Scientist: A phenylalanine sits in a loop of our target, a polyketide cyclase from Brevibacterium, beside strands rich in arginine. What does a nanobody need to fit there?

The target sequence, possibly a single domain, is MTRTAPRRHRFVSQWQIPAETHRCWQALCAVDGWPAWWPGMREAHLFAATGTAAPNTRARVVVGSPLGFRLDLLLRLTSATAPHTAKLAVSGDLTGTGTWRAAPDGSGTQMTFEWLVGSRRIAVNACSPLAGWAHRHVMAAGERGLDAHLSPGPPSGRC

The starting nanobody, numbered sequentially rather than by an antibody scheme, is QVQLVETGGGLVQAGGSLRLSCAASGNISNALQLGWYRQAPGKQRELVAAIINGDILKYADSVQGRFTISRDNAKNAVYLQMNSLTPEDTAVYFCNAFLFDEDDEDELHLYWGQGTQVTVSS

Folding the sequences together gives this model.
């Protein structure tokens, strides 16, 4: 086999969520539910019973890029220590690895996502100068979405 | 390399039934997932039913209790029995498979059929 890995770029995002760390962990393990709170997460499917976080559990996600194209990704959980760490292998339109870490921060949770990924798609690589911005856009939307998802619901007009 | 071919679509009145079949040109007995997706006009493709790891069954909420996914390893085929059909079930239905790469367990190959039209008239 002479296939070489694509060049990888490192992306780091930090989230501050005013929710307890176990709740953050549970929301992230509920992959089938991601599109309901994560704008840009067009599709998400966990290949296991809901909420499973065992090694080698796989999920497919489709991310709508702010640059107008979609990224079809396969995620495989390579290790996890609930509720603080998870490591992922990434394949599909991006290839590489992801790491998630979380720690309590006051009454909330500080999280760090670290992605080391590349692509063989010409269109994605042609947008490399904007990749940092696109990544930050998707992740910022996720932070706001998770915050809203884990907060008490907005008033429905009945208090 | 696997090719998936759907059959069994057509026009049916509301309340009726259809059975979709998906024949594979290659072995699908060890797939991570075998499933059926559908796409209605103007909507995104959605999961309808799946068999995961050979034994975990998932269904969309809108079809739970009405649709049944099954497989026949001897015939290398996947089926979707659709009962109590409504006009909201009108869509193109796609067979789908996720198969592990022969040499790399971190690589999955995604295969789609060409789709079969299901139309449910009121």
């Amino acid at each position: 086999m002479t296939r070489t890995a694509p060049r990888r770029h490192r992306f780091v995002s930090q989230w501050q969520i005013p929710a307890e760390t176990h709740r953050c962990w549970q929301a992230l393990c509920a992959v089938d539910g991601w599109p309901a709170w994560w704008p840009g997460m067009r599709e998400a499917h966990l290949f296991a019973a809901t909420g499973t976080a065992a090694p080698n559990t796989r999920a497919r996600v489709v991310v709508g890029s702010p640059l107008g194209f979609r990224l079809d990704l396969l995620l495989r959980l390579t290790s996890a220590t609930a509720p603080h760490t998870a490591k992922l292998a990434v394949s599909g339109d991006l290839t590489g690895t992801g790491t998630w870490r979380a720690a309590p921060d006051g009454s909330g949770t500080q999280m760090t996502f670290e992605w080391l990924v590349g692509s063989r798609r010409i269109a994605v690589n042609a947008c490399s100068p904007l990749a940092g911005w696109a990544h930050r856009h998707v992740m910022a939307a996720g932070e706001r979405g998770l915050d809203a998802h884990l907060s008490p619901g907005p008033p429905s007009g009945r208090c | 390399q696997v090719q998936l071919v759907e059959t069994g679509g057509g026009l049916v009145q509301a309340g009726g039934s259809l059975r979709l079949s998906c024949a594979a040109s290659g072995n699908i007995s060890n797939a991570l997932q075998l499933g059926w997706y559908r796409q209605a006009p103007g909507k995104q493709r959605e999961l309808v039913a799946a068999i995961i790891n050979g034994d975990i069954l998932k269904y969309a909420d809108s079809v739970q209790g009405r649709f049944t996914i099954s497989r026949d390893n001897a015939k290398n085929a996947v089926y979707l029995q659709m009962n109590s059909l409504t006009p909201e079930d009108t869509a193109v239905y796609f067979c789908n498979a996720f198969l592990f790469d022969e040499d790399d367990e971190d690589e999955l190959h995604l295969y789609w059929g060409q789709g079969t039209q299901v139309t449910v008239s009121s």

Colleague: All structures and outcomes here come from a model's predictions, not from measurements. Initially, the binder's Leu32, Gln33, Ile52 and Phe98 gather around that phenylalanine, the target's Phe47. Each trial mutates the current lead.

Scientist: What does I52L do in CDR2?

Colleague: Predicted affinity decreases. Ile52 rests against the target's Phe47, whereas the leucine variant cannot be placed reliably. The two are isomers, so shape probably matters more than hydrophobicity alone.

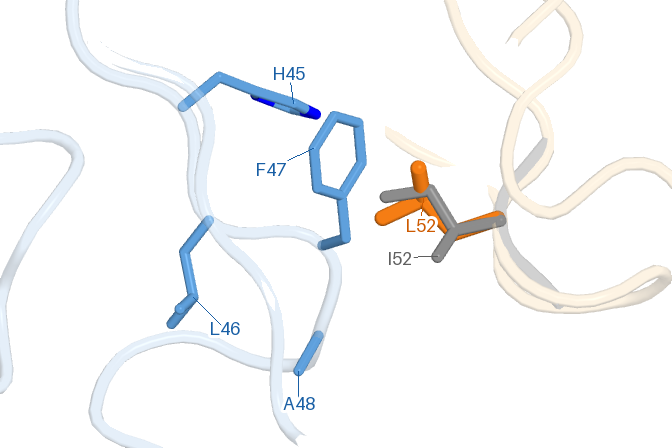
I52L overlaid on the earlier pose near the target's His45 and Phe47, with the old side chain gray, the new one orange and target residues blue. Here and below, any dashes link polar atoms that lie close in one sampled model; the text follows the consensus of the predictions, so the two can differ.

Scientist: And L32E, in CDR1?

Colleague: The modelled interface deteriorates. Leu32 touches the target's Phe47, and with glutamate the docking becomes uncertain. A long, charged side chain may fit poorly beside that ring.

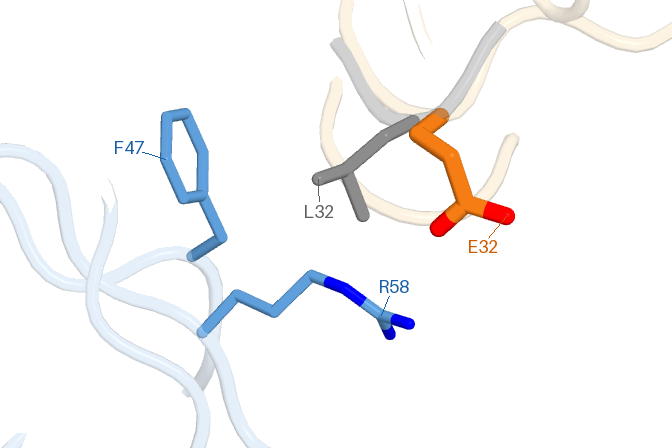
L32E overlaid on the earlier pose, with the target's Phe47 and Arg58.

Scientist: How about E105S in CDR3?

Colleague: It is less likely to bind, by the model. Glu105 only grazes the target's Arg58, yet the serine variant finds no dependable position. That contact explains little, though negative charge may help near so many arginines.

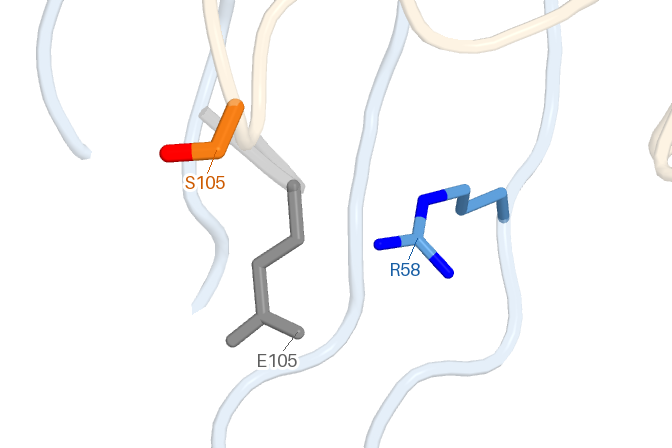
E105S overlaid on the earlier pose, with the target's Arg58.

Scientist: What happens with Q33L in CDR1?

Colleague: The modelled interaction gets weaker. Gln33 hydrogen-bonds to the target's His45 and lies against Phe47. Leucine cannot form that bond, a plausible cause, although the variant's placement is unreliable.

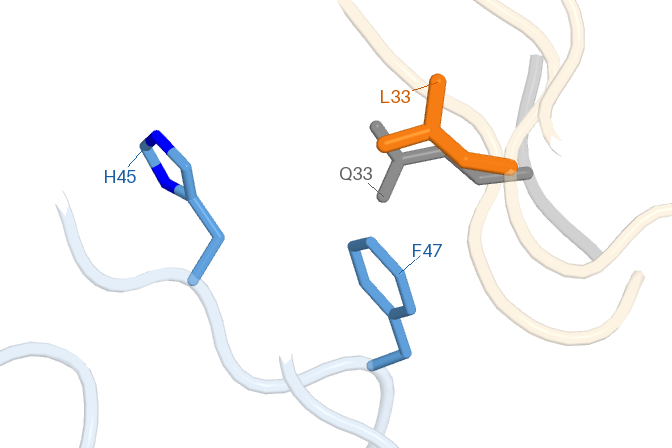
Q33L beside the target's His45 and Phe47.

Scientist: What about L32A?

Colleague: Predicted affinity increases, making this the current lead. Alanine still touches the target's Phe47. The binder's Asn53 gains a hydrogen bond to that residue's backbone and its Ile56 meets Ala48 and Ala49, while its Leu108 leaves Leu74. Less bulk may let CDR2 settle against the target's loop.

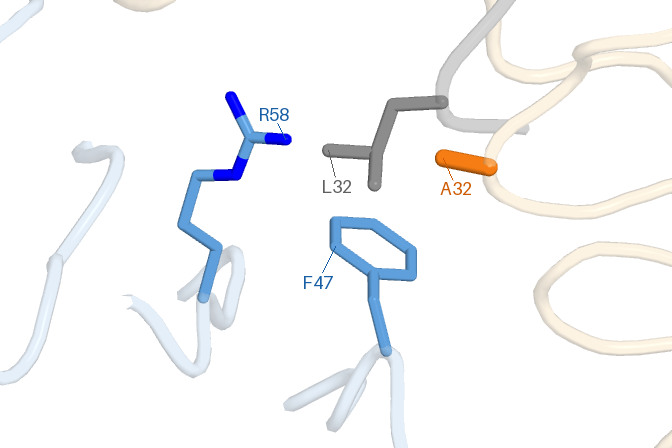
L32A beside the target's Phe47 and Arg58.

Scientist: How does I52L fare on this background?

Colleague: The modelled interface deteriorates sharply. Ile52 now touches the target's Phe47 and Ala48, and leucine again leaves the docking unresolved. Isoleucine's branch near the backbone seems to suit this spot.

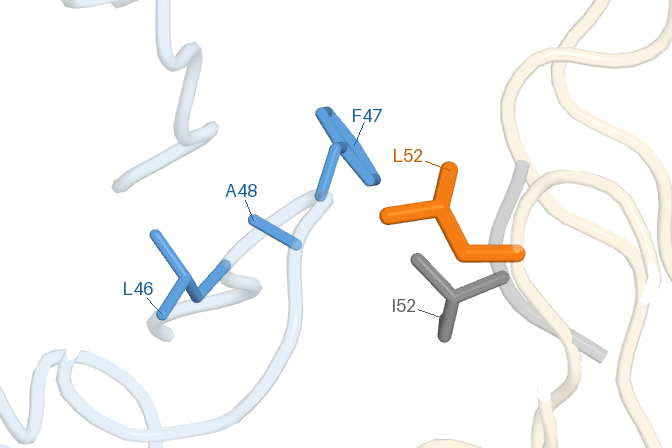
I52L overlaid on the earlier pose, with the target's Leu46, Phe47 and Ala48.

Scientist: And F98W in CDR3?

Colleague: By the model, it is far less likely to bind. Phe98 nestles against the target's His45 and Phe47. Tryptophan gives no trustworthy complex, perhaps because its larger ring lacks room.

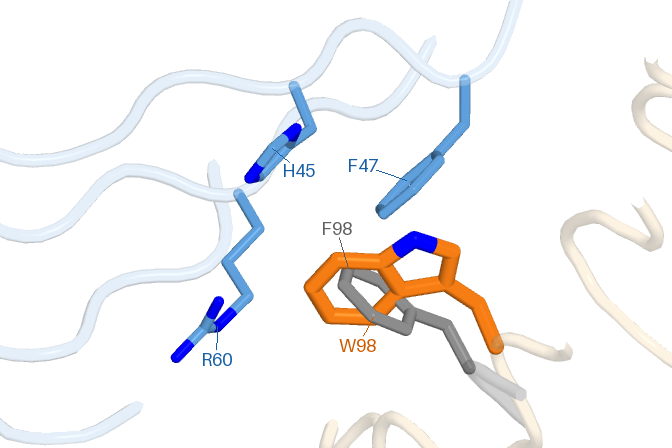
F98W among the target's His45, Phe47 and Arg60.

Scientist: What does L110I do in CDR3?

Colleague: The modelled interaction gets stronger, and the mutation stays. Both side chains touch the target's Arg60. The binder's Asp106 trades a backbone hydrogen bond to Ser91 for contact with Leu74, but these changes don't clearly explain the gain.

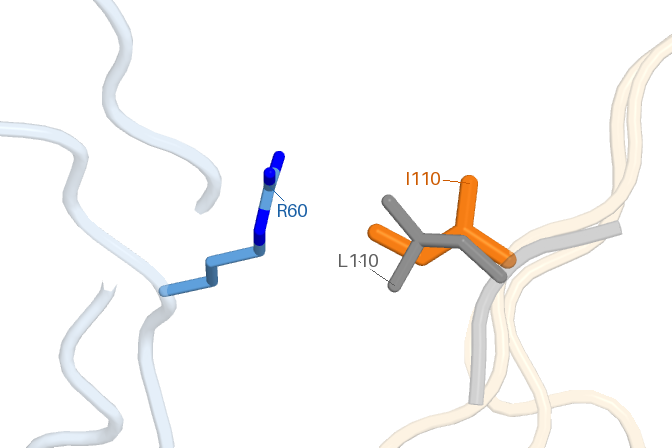
L110I beside the target's Arg60.

Scientist: What about F98V+L108G, both in CDR3?

Colleague: The modelled interface improves, so both carry forward. Val98 keeps the target's Phe47 and Arg60 and exchanges His45 for Leu74. Leu108 had been touching Phe47 and Arg60, while glycine just brushes Leu74 and Ser91.

The nanobody also repositions. Its Gln33 hydrogen-bonds to the target's Arg60, and its framework Tyr37 switches its hydrogen bond from His45 to Glu43. Its Ile52 loses Ala48, and its Asn53 loses the bond to Phe47. Removing bulk may permit this arrangement, but neither mutation can be credited alone.

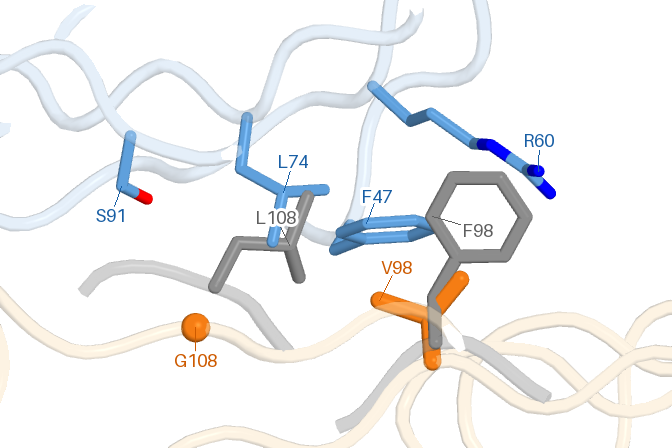
F98V+L108G, with the old binder overlaid on the new pose, near the target's Phe47, Arg60, Leu74 and Ser91.

Scientist: And I110E?

Colleague: Predicted affinity decreases steeply. Ile110 now lies against the target's Asp72 and Leu74, and the glutamate variant has no reliable placement. Its charge may repel Asp72 and suit the nonpolar Leu74 poorly.

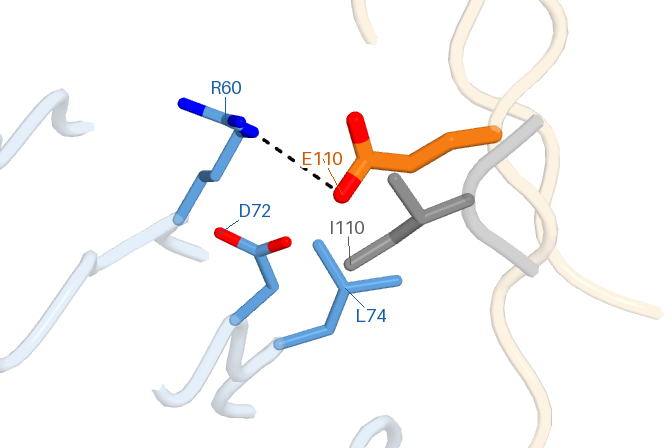
I110E near the target's Arg60, Asp72 and Leu74.

Scientist: How does A32D fare?

Colleague: It is more likely to bind, by the model, and becomes the current lead. Aspartate keeps contact with the target's Phe47 and adds a salt bridge to Arg58, while the binder's Gly108 gains a backbone hydrogen bond to Ser91. Glutamate's earlier setback may reflect its extra length or the different pose.

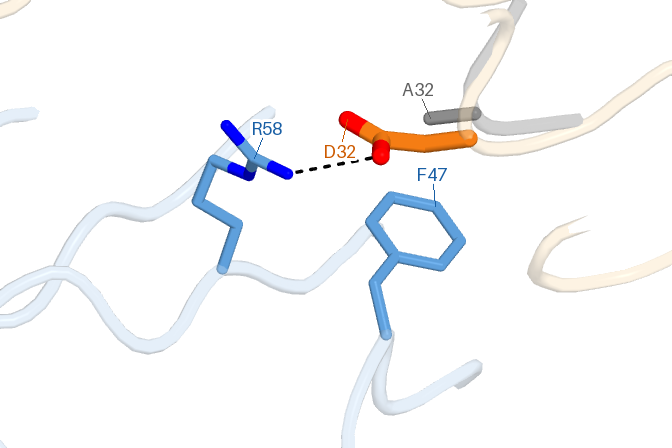
A32D beside the target's Phe47 and Arg58.

Scientist: What about D32T in the binder?

Colleague: The modelled interaction gets much weaker. Threonine still touches the target's Phe47 but loses the Arg58 salt bridge. The binder's Gln33 and Tyr37 lose their bonds to Arg60 and Glu43, and its Arg45 approaches the like-charged Arg60. New contacts with the target's His45 and Leu46 don't compensate. Since uncharged alanine was tolerated, threonine's branching may also matter.

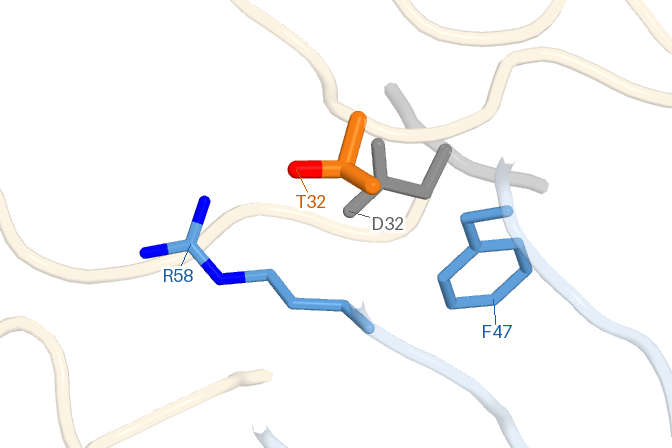
D32T beside the target's Phe47 and Arg58.

Scientist: And N53Y+F100Q, spanning CDR2 and CDR3?

Colleague: The modelled interface deteriorates badly. Asn53 touches the target's Phe47, and Phe100 covers Arg58 and Leu74. The double mutant cannot be docked with confidence. Tyrosine may crowd the loop, or glutamine may miss the ring's nonpolar contacts; this trial cannot separate them.

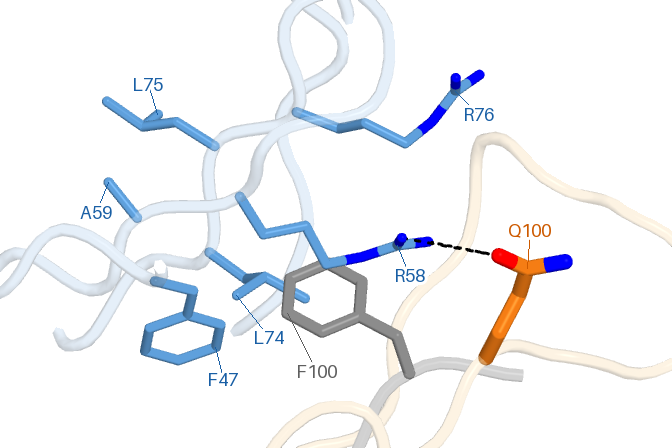
F100Q near the target's Phe47, Arg58 and Leu74.

Scientist: What does D106N+G108S do in CDR3?

Colleague: Predicted affinity decreases. Asp106 rests on the target's Ala89, whereas asparagine only skims it and nearby residues. Ser108 touches Leu74 in place of glycine's backbone bond to Ser91. The binder's Phe100 and Asp101 gain contacts with Arg76, but its Val98 leaves Phe47. Lost charge, lost flexibility or both could be responsible.

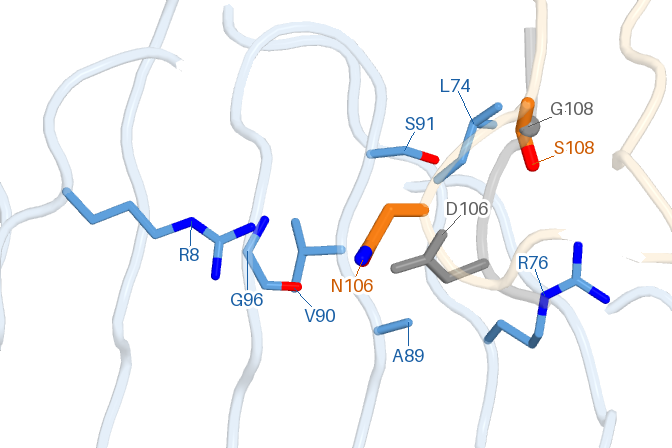
D106N+G108S near the target's Leu74, Arg76, Ala89 and Ser91.

Scientist: How about N53S?

Colleague: The modelled interface improves, and serine joins the current lead. Asparagine sat against the target's Phe47, while serine only brushes Phe47 and Ala48. No new bond explains the gain, though a smaller residue may ease crowding.

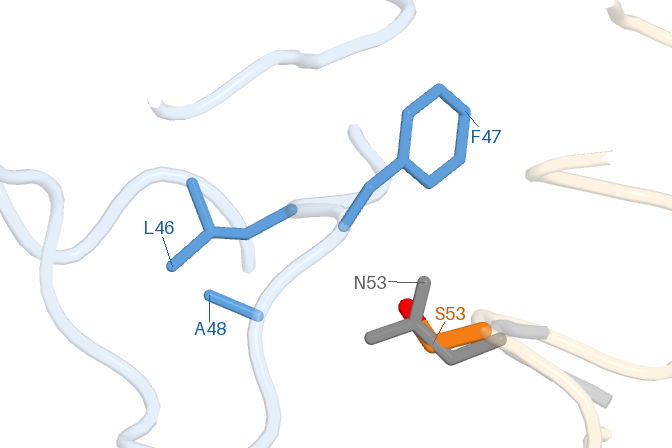
N53S beside the target's Leu46, Phe47 and Ala48.

Scientist: And F100Y?

Colleague: The design is much less likely to bind, by the model. Either ring touches the target's Arg58 and Leu74, but with tyrosine the binder's Gln33 loses Arg60 and its Tyr37 no longer nestles against Glu43. Accommodating the hydroxyl may displace these other contacts.

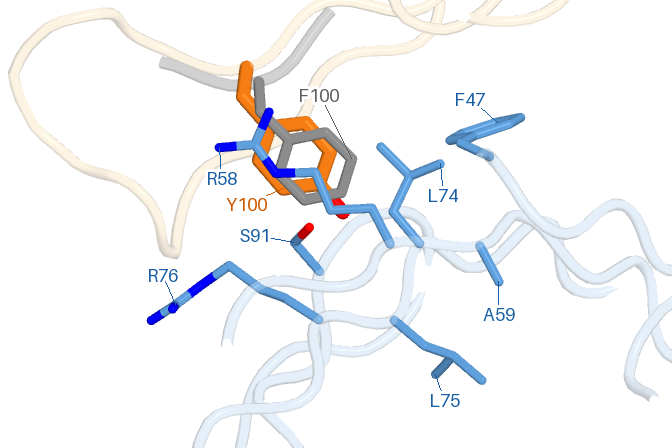
F100Y near the target's Phe47, Arg58 and Leu74.

Scientist: What happens with N96Q, at the base of CDR3?

Colleague: The modelled interaction gets weaker. Asn96 hydrogen-bonds to the target's Arg60, which glutamine merely grazes. The binder's Gln33 and Val98 also lose their packing against Arg60, suggesting that the shorter amide helps position it.

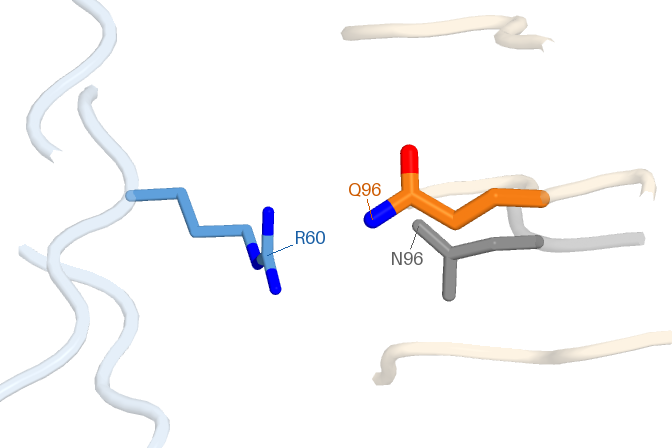
N96Q beside the target's Arg60.

Scientist: And D106T+I110D?

Colleague: Predicted affinity decreases greatly. Asp106 forms a salt bridge with the target's Arg76 and touches Ala89, while Ile110 meets Asp72 and Leu74. The variant's placement is uncertain. Threonine cannot keep the salt bridge, and aspartate could repel Asp72, echoing I110E, but their separate effects are unknown.

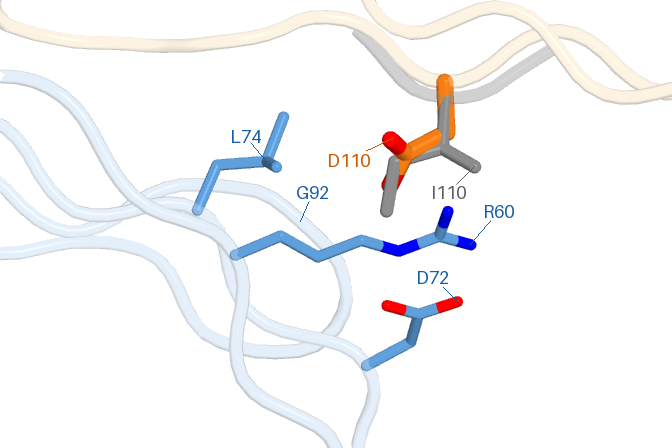
I110D overlaid on the earlier pose, with the target's Arg60, Asp72 and Leu74.

Scientist: Which design comes out best overall?

Colleague: The one carrying L32D+N53S+F98V+L108G+L110I. By the model, it is far more likely to bind than the starting nanobody, and its interface is predicted with confidence.

Its sequence is QVQLVETGGGLVQAGGSLRLSCAASGNISNADQLGWYRQAPGKQRELVAAIISGDILKYADSVQGRFTISRDNAKNAVYLQMNSLTPEDTAVYFCNAVLFDEDDEDEGHIYWGQGTQVTVSS

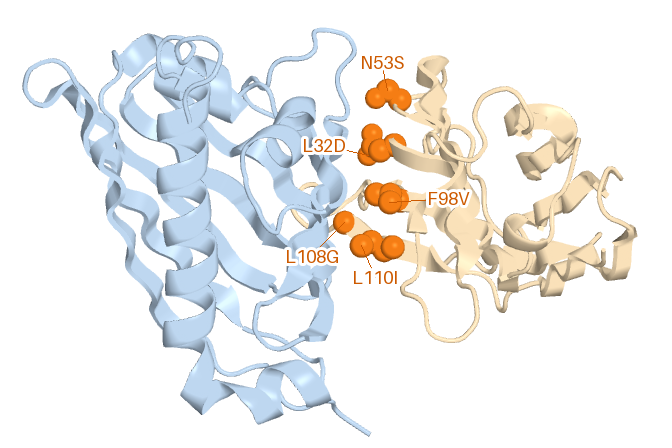
The whole final complex, with the target pale blue, the binder pale orange and side chains that differ from the start as orange spheres.

Scientist: So what does this target want from a binder?

Colleague: The predictions favor compact side chains around the target's Phe47: the binder's Ile52, Val98, a small Ser53, and Asp32, which also pairs with Arg58. The target's Arg60 takes hydrogen bonds from the binder's Gln33, Tyr37 and Asn96. Its Leu74 suits nonpolar partners in Val98, Phe100 and Ile110, and its Arg76 pairs with the acidic Glu105 and Asp106. The binder's Gly108 bonds to Ser91 through its backbone, and its framework Lys58 forms a salt bridge with the target's own Asp32.

In the binder, the predictions argue against acid at position 110, tryptophan at 98, threonine at 32 and leucine at 33. Even conservative swaps such as I52L, N96Q and F100Y lower predicted affinity, so exact shape appears to matter as much as chemical class.